Target: HPr domain-containing protein from Solirubrobacterales (possibly a single domain of it): MSNDVPMMCSLSAGDLRVRLAEMADLGRTALQTTRIEPLQAQLRFAAGAGVRDRVDAIVVAEAQCCSFLEMRATAEPDTVVLTIDARAGAEVVLAGLVDAFRGEPPTS

Starting nanobody (VHH), numbered sequentially along the chain: QVQLVESGGGLVQPGGSLRLSCAASGFTSRIKTMAWFRQAPGKEREGVSWLLPGLAVATYVDSVKDRFTISRHNANNTVYLQMNMLKPEDTAIYYCAALNRRSVFEDPEKYDYWGQGTQVTVSS

Folding the sequences together gives this model.
Amino acid sequence: MSNDVPMMCSLSAGDLRVRLAEMADLGRTALQTTRIEPLQAQLRFAAGAGVRDRVDAIVVAEAQCCSFLEMRATAEPDTVVLTIDARAGAEVVLAGLVDAFRGEPPTS
Amino acid sequence: QVQLVESGGGLVQPGGSLRLSCAASGFTSRIKTMAWFRQAPGKEREGVSWLLPGLAVATYVDSVKDRFTISRHNANNTVYLQMNMLKPEDTAIYYCAALNRRSVFEDPEKYDYWGQGTQVTVSS
């Protein structure tokens, strides 16, 4: 029985750059609020043309690689809510994923 | 700050395998990208593999794809590079690097932290 790290998705550098840019752009243009706990995050995006579809696409793409995260998108009036649940031990991965949507560089 | 220490280098015959380790210590919470670079004699330092831990995603240069695997053990802040089917052209000093941004930068000057390197020699 192995104590290996979680499986990782391998992407070409081009695909990875596209994924990073899409998350940052969606966050820059539509993200309104974030609520982050150690093992759960909720991101609320302003509803608009294509926003739900873009969030859904990210959910599908991330589900292929991250068995220790569960992501789901739900609709509210004028808002798309992305909920991310993490297993114990994946706190850093959750925080990093949320940070990728915020589009801000970390400050010390 | 952040300190990176590589280990696992050595001499191996063509077709052999080595596993490099990069142990990170200090204020590692700011690290968004971990990478392996290598520098062969007389050549520029070049990227080999990148890991974005916050996305559980890795990427590789074409010349090592399917032979090298980058991984991370979350519990001990260690990044690994499993190198299989080694060739003489893989001979180089291998460096671990870290970056406070999420990116696949090939330019070594973009990286915030570096280890001292570990020598890998592939020779008959």

All structures and outcomes below are model-based predictions, and none has been tested experimentally.

## Trial 1: K32A

Lys32, in the nanobody's CDR1, formed a salt bridge with target Asp99 and was shortened to alanine. In a word, the predicted effect of K32A was neutral, so the starting design remained the parent sequence.

Ala32 rested against target Pro106, and binder Arg102 gained a hydrogen bond to the backbone of target Glu104. Either the salt bridge contributed little or these contacts made up for it.

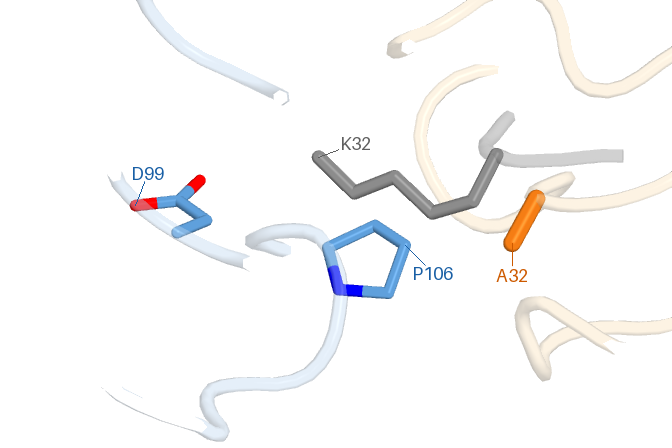
K32A with target Asp99 and Pro106, showing the old side chain in gray, the new one in orange and target residues in blue. Each close-up shows one of several predicted models, with close polar atoms joined by dashes; only those that persist from model to model count as bonds in the text.

## Trial 2: K32F and E106Y

Aromatic rings replaced Lys32, the partner of target Asp99, and CDR3's Glu106, which grazed target Arg17. Of the two sequences, the parent was predicted to bind far better, and it was kept.

The variant could not be placed reliably on the target. Since K32A had been tolerated, the lost salt bridge was an unlikely explanation alone. Added bulk, or the loss of a negative charge near Arg17, may have mattered.

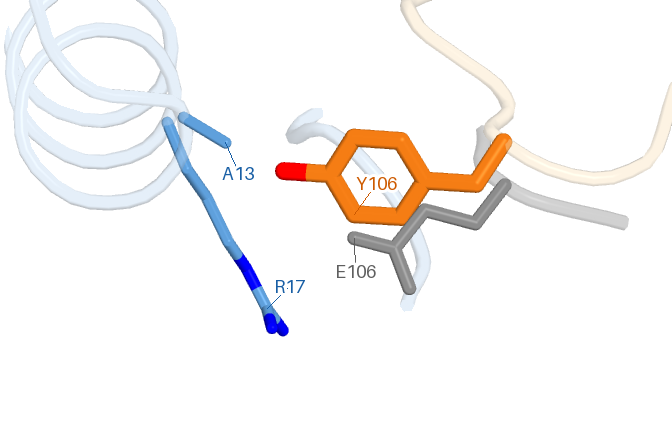
E106Y beside target Ala13 and Arg17.

## Trial 3: G54V and A56W

In CDR2, Gly54 and Ala56 made backbone-to-backbone hydrogen bonds with target Leu97 and Cys9, respectively. Given G54V and A56W, the model expected greatly diminished binding, and the parent sequence stood.

No dependable binding geometry emerged. Backbone hydrogen bonds require a close approach, which a branched valine or a large tryptophan could have obstructed.

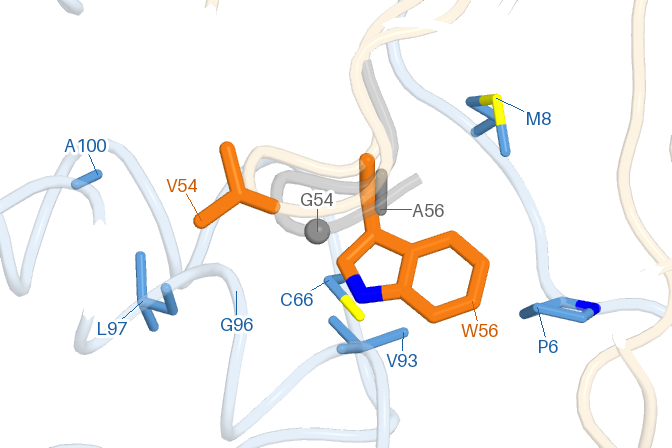
G54V and A56W among target Met8, Val93, Gly96 and Leu97.

## Trial 4: N100L, R102H and S103I

These mutations fell in CDR3. Asn100 had no persistent target contact, and Ser103 only brushed target Leu20. Arg102 lay against target Asp99, formed a salt bridge with it and hydrogen-bonded to the backbone of Gly96. The predicted effect on binding was strongly negative, and the mutations were dropped.

The variant's position on the target was uncertain. Histidine, shorter and mostly uncharged, may have fallen short of Asp99, or the new hydrophobic residues may have reshaped the loop.

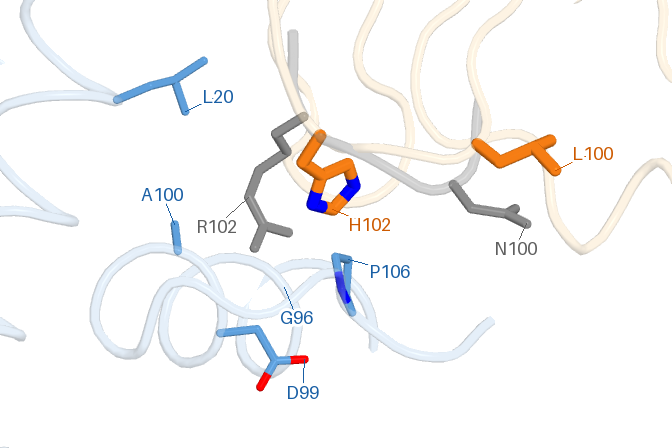
N100L and R102H near target Leu20, Gly96 and Asp99.

## Trial 5: G54Y and A58G

Binder Gly54 was hydrogen-bonded, backbone to backbone, to target Leu97, and Ala58 likewise to the target strand at Cys9 and Leu11. With G54Y and A58G in place, the nanobody was predicted to bind more loosely, so the parent sequence was retained.

The model settled on no clear complex. Glycine can make the same backbone bonds as alanine, but its flexibility may have loosened the strand pairing. Tyrosine may also have crowded position 54.

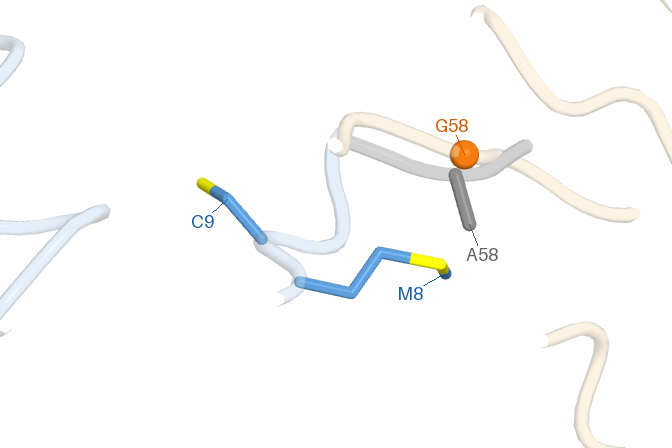
A58G next to target Met8 and Cys9.

## Trial 6: L51F, L52F and G54P

In CDR2, Leu51 leaned on target Met8, Leu52 on Leu16 and Leu20, and Gly54 bonded to the backbone of Leu97. Compared with the parent sequence, the triple variant's predicted binding was judged far worse, and it was discarded.

There were no trustworthy new contacts to inspect. Proline restricts the backbone and has no amide hydrogen to donate, while the phenylalanines may have overfilled spaces that suited leucine.

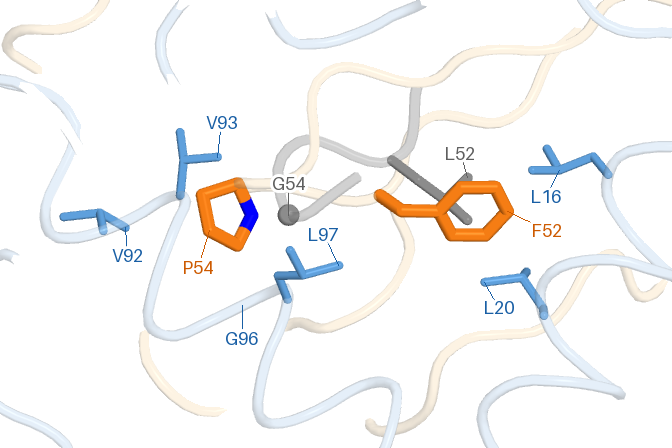
L52F and G54P with target Leu16, Leu20, Val92 and Leu97.

## Trial 7: V57E and V104Q

Val57 in CDR2 sat against target Leu11 and Leu16. Val104 in CDR3 also touched Leu16, and its backbone hydrogen-bonded to Arg17. The forecast for V57E with V104Q came down to much worse binding, leaving the parent sequence unchanged.

The variant had no well-defined placement. Burying a charged glutamate against leucines is costly, which made V57E a plausible cause, although it was not separated from V104Q.

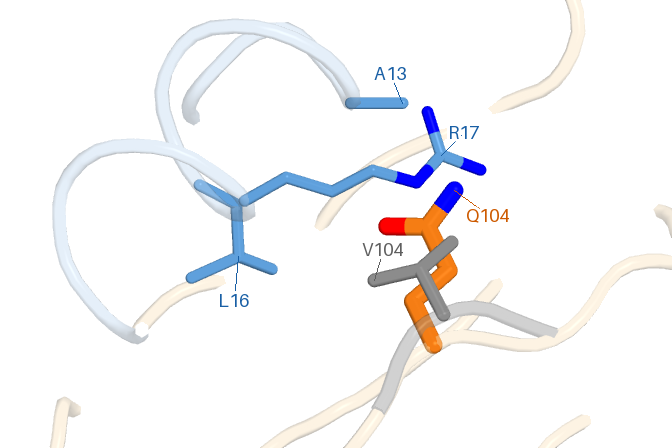
V104Q, with the variant superimposed on the parent's pose, near target Ala13, Leu16 and Arg17.

## Trial 8: A58I

Binder Ala58, whose backbone paired with target Cys9 and Leu11, became isoleucine. Neither the variant nor the parent sequence was predicted to be the better binder, so the parent stayed.

Ile58 kept the backbone bonds and added packing on target Met8 and Ser10. Binder Ala56 also reached Met8, and Arg102 formed a salt bridge with target Glu104. There appeared to be room at position 58, but the extra contacts brought no clear benefit.

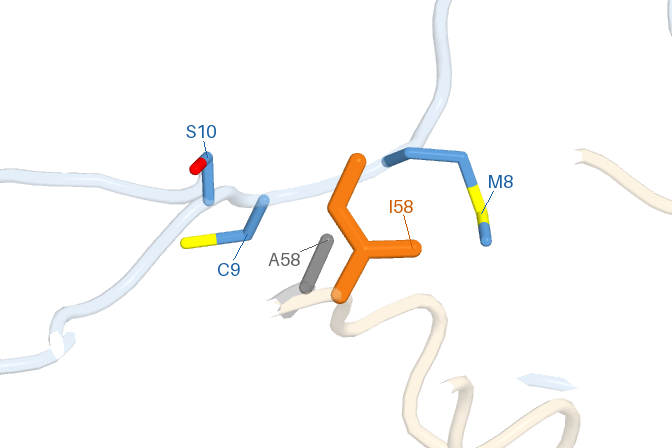
A58I along target Met8, Cys9 and Ser10.

## Trial 9: A56Y and N100K

Binder Ala56 shared a backbone hydrogen bond with target Cys9, while Asn100 had no lasting contact. For A56Y with N100K, the model expected diminished binding, and neither was carried forward.

The binding mode was unresolved. As in trial 3, a large ring at position 56 accompanied the loss, suggesting limited space there, though both trials included a second mutation.

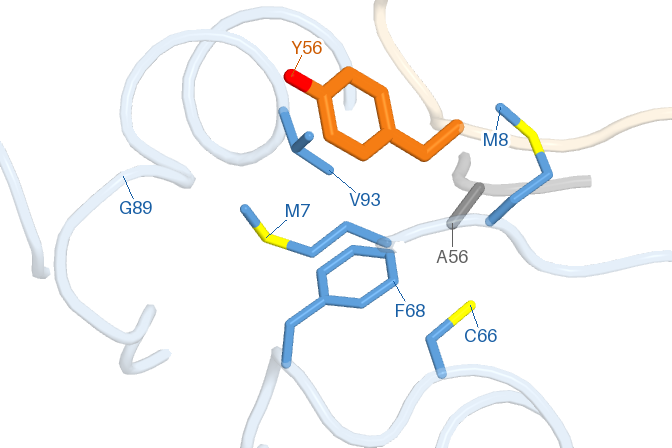
A56Y amid target Met8, Cys66, Phe68 and Val93.

## Trial 10: T59Q

Thr59 in CDR2 hydrogen-bonded to the backbone of target Leu11 and Ala13 and nestled against Ala13 and Leu16. The computed effect of T59Q on binding was strongly negative, so threonine was kept.

This mutation alone left the model without a reliable complex. Threonine holds a hydroxyl and a methyl close to the main chain, which probably let it bond and pack in one small space. Glutamine's polar group would sit farther out.

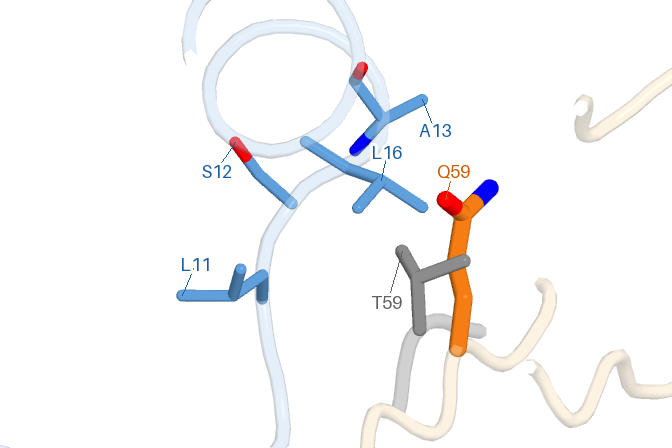
T59Q beside target Leu11, Ser12, Ala13 and Leu16.

## Trial 11: G54N

Binder Gly54, with its backbone bond to target Leu97, was changed to asparagine. Once it carried G54N, the nanobody was predicted to bind more tightly, and the variant became the parent sequence.

Asn54 rested on target Val92, and the bond to Leu97 was gone. Elsewhere, binder Leu55 gained packing on target Ala100, Val57 on Cys9, and Arg101 on Thr107. Asparagine tolerates backbone conformations otherwise typical of glycine, so it may have preserved the turn while adding contact. Valine, tyrosine and proline are less suited to that role, but none had been tried alone.

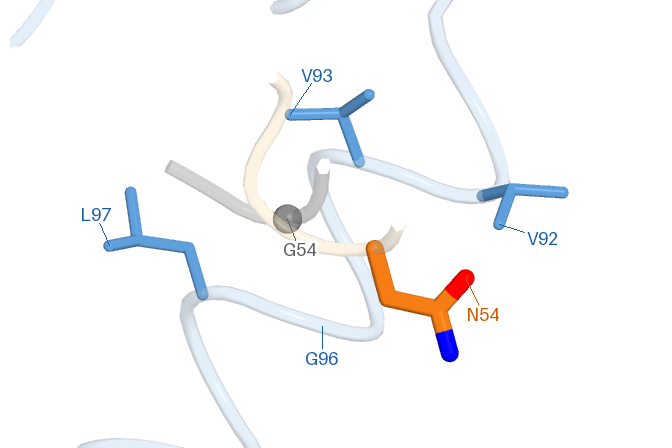
G54N with target Val92, Val93, Gly96 and Leu97.

## Trial 12: L52G and A56P

In the new parent sequence, Leu52 touched target Leu20. Ala56 bonded to the backbone of Cys9 and fitted against Phe68 and Val93. Set against this parent, L52G with A56P was judged far worse in predicted binding and was rejected.

No credible arrangement was found. Glycine removed a hydrophobic side chain, and proline could have distorted the backbone where it met the target strand. Either might have sufficed.

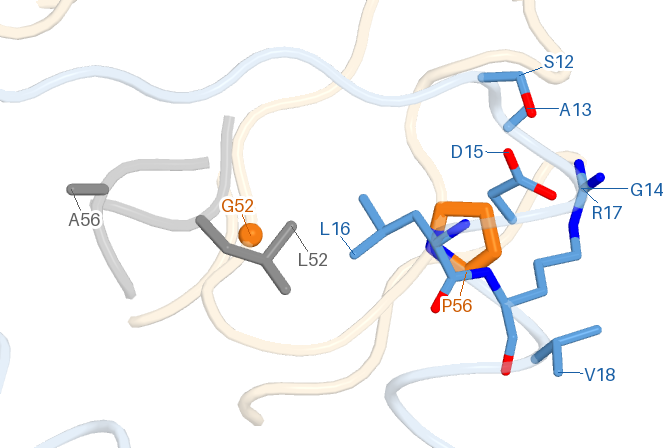
L52G and A56P, with the variant overlaid on the parent's pose, and target residues Ser12 through Val18.

## Trial 13: V57M and A58Q

Binder Val57 contacted target Cys9, Leu11 and Leu16. Ala58 touched Met8 and paired with the backbone of Cys9 and Leu11. In short, predicted binding with V57M and A58Q was far better, and both entered the parent sequence.

Met57 packed on Leu11 and Leu16, while Gln58 kept the strand pairing and lay across Met8 and Ser10. Binder Leu55 lost its contact with target Ala100, Arg101 with Thr107, and Arg102 its bond to Gly96. Flexible, nonpolar methionine may have fitted the leucines more closely, and glutamine may have suited the partly polar strand surface. Ile58 had made similar contacts without a gain, so that packing alone did not explain the result, and the credit remained shared.

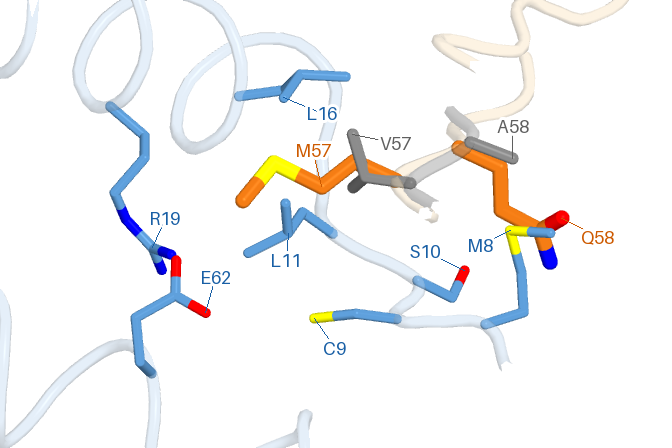
V57M and A58Q with target Met8, Cys9, Ser10, Leu11 and Leu16.

## Trial 14: N54F, L55Y and S103T

Binder Asn54 now lightly touched target Val92, Val93, Gly96 and Leu97. Leu55 packed on Gly96 and Leu97, and Ser103 skimmed Leu20. Between the parent sequence and this variant, the prediction heavily favored the parent, which was retained.

The model could not position the variant with confidence. Adjacent aromatic rings may have been too bulky against the target helix, although a contribution from S103T could not be excluded.

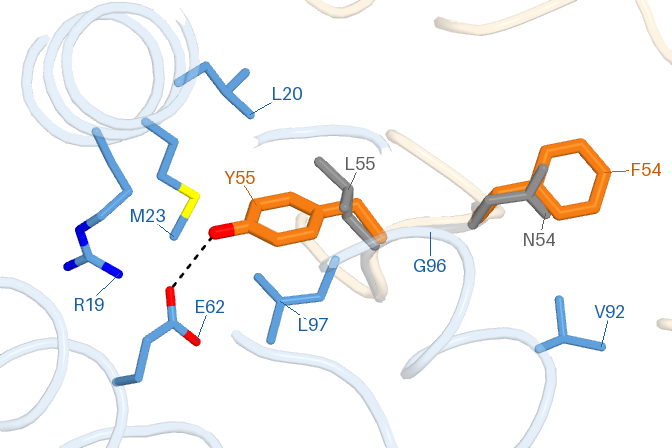
N54F and L55Y near target Leu20, Met23, Val92, Gly96 and Leu97.

## Trial 15: N100R, R102Y and F105S

In CDR3, Asn100 and Phe105 had no consistent target contacts. Arg102 lay against target Leu20, Asp99 and Ala100, with a salt bridge to Asp99. Given all three mutations, the model expected improved binding, and they were carried forward.

Tyr102 covered the same residues and replaced the salt bridge with a hydrogen bond to Asp99. Binder Arg100 just reached target Glu104 and Thr107, Ser105 made no steady contact, and Leu55 regained target Ala100. Tyrosine's ring and hydroxyl plausibly suited this mixed nonpolar and acidic patch, with more reach than histidine, but its contribution was not isolated.

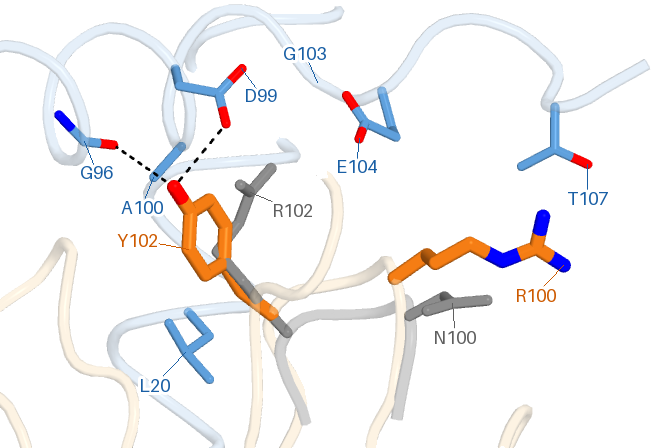
N100R and R102Y with target Leu20, Asp99, Ala100, Glu104 and Thr107.

## Trial 16: R101K and V104N

Binder Arg101 had no stable contact. Val104 packed on target Leu16 and Arg17, with its backbone hydrogen-bonded to Arg17. The predicted effect of R101K with V104N was positive, and the variant became the parent sequence.

Lys101 likewise made no regular contact. Asn104 stayed on Leu16 and exchanged the Arg17 contacts for a hydrogen bond to the backbone of target Ala13, while Met57's packing on Leu11 firmed up. A short amide may have been the right length to reach Ala13, although an indirect effect of Lys101 remained possible.

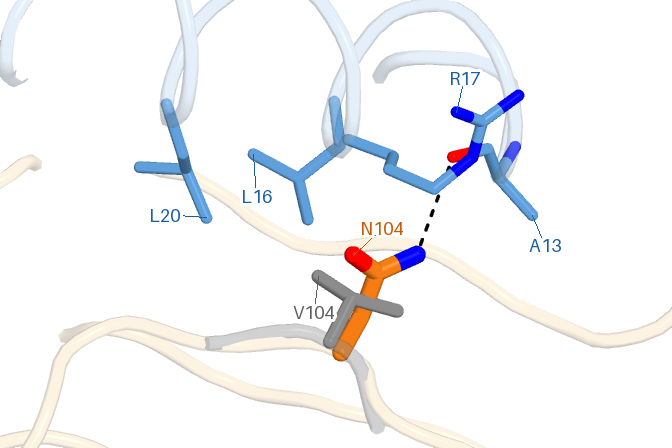
V104N beside target Ala13, Leu16, Arg17 and Leu20.

## The resulting design

The best design overall came from trial 16: QVQLVESGGGLVQPGGSLRLSCAASGFTSRIKTMAWFRQAPGKEREGVSWLLPNLAMQTYVDSVKDRFTISRHNANNTVYLQMNMLKPEDTAIYYCAALRKYSNSEDPEKYDYWGQGTQVTVSS

It carried G54N, V57M, A58Q, N100R, R101K, R102Y, V104N and F105S. Its interface was modelled with confidence, and its predicted binding was far better than that of the starting nanobody.

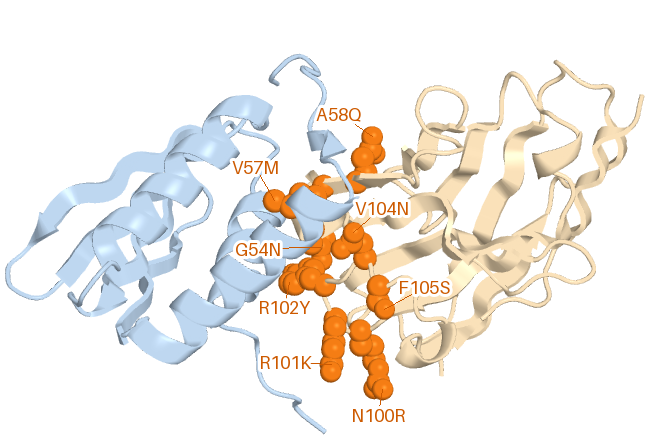
The whole final complex, with the target in pale blue, the binder in pale orange and side chains that differ from the start as orange spheres.

## What the predictions favored

CDR2 carried most of the modelled interface. The backbone of binder Ala56 and Gln58 paired with target Cys9 and Leu11, and Gln58 also hydrogen-bonded to Ser10. Around this pairing, the predictions favored aliphatic side chains: Leu51 on target Met8, Leu52 and Met57 on the patch of Leu11, Leu16 and Leu20, and Leu55 on Gly96, Leu97 and Ala100. Compact residues suited the tighter sites, with Ala56 against target Phe68 and Val93, Asn54 against Val92, and Thr59 at the backbone of Leu11 and Ala13. Only the preferences at 54 and 59 were shown by single mutations.

In CDR3, the favored residues combined packing with hydrogen bonding: Tyr102 at target Leu20, Asp99 and Ala100, and Asn104 at Ala13 and Leu16. From CDR1, Arg30 bonded to target Thr107 and Lys32 paired with Asp99, though that salt bridge had appeared dispensable in the starting design.

The predictions most directly disfavored lengthening Thr59 to glutamine. On the weaker evidence of combined mutations, they also argued against aromatic residues at binder positions 51, 52 and 54 to 56, proline at 54 or 56, glycine at 52 or 58, and a negative charge at 57 facing the target's leucines.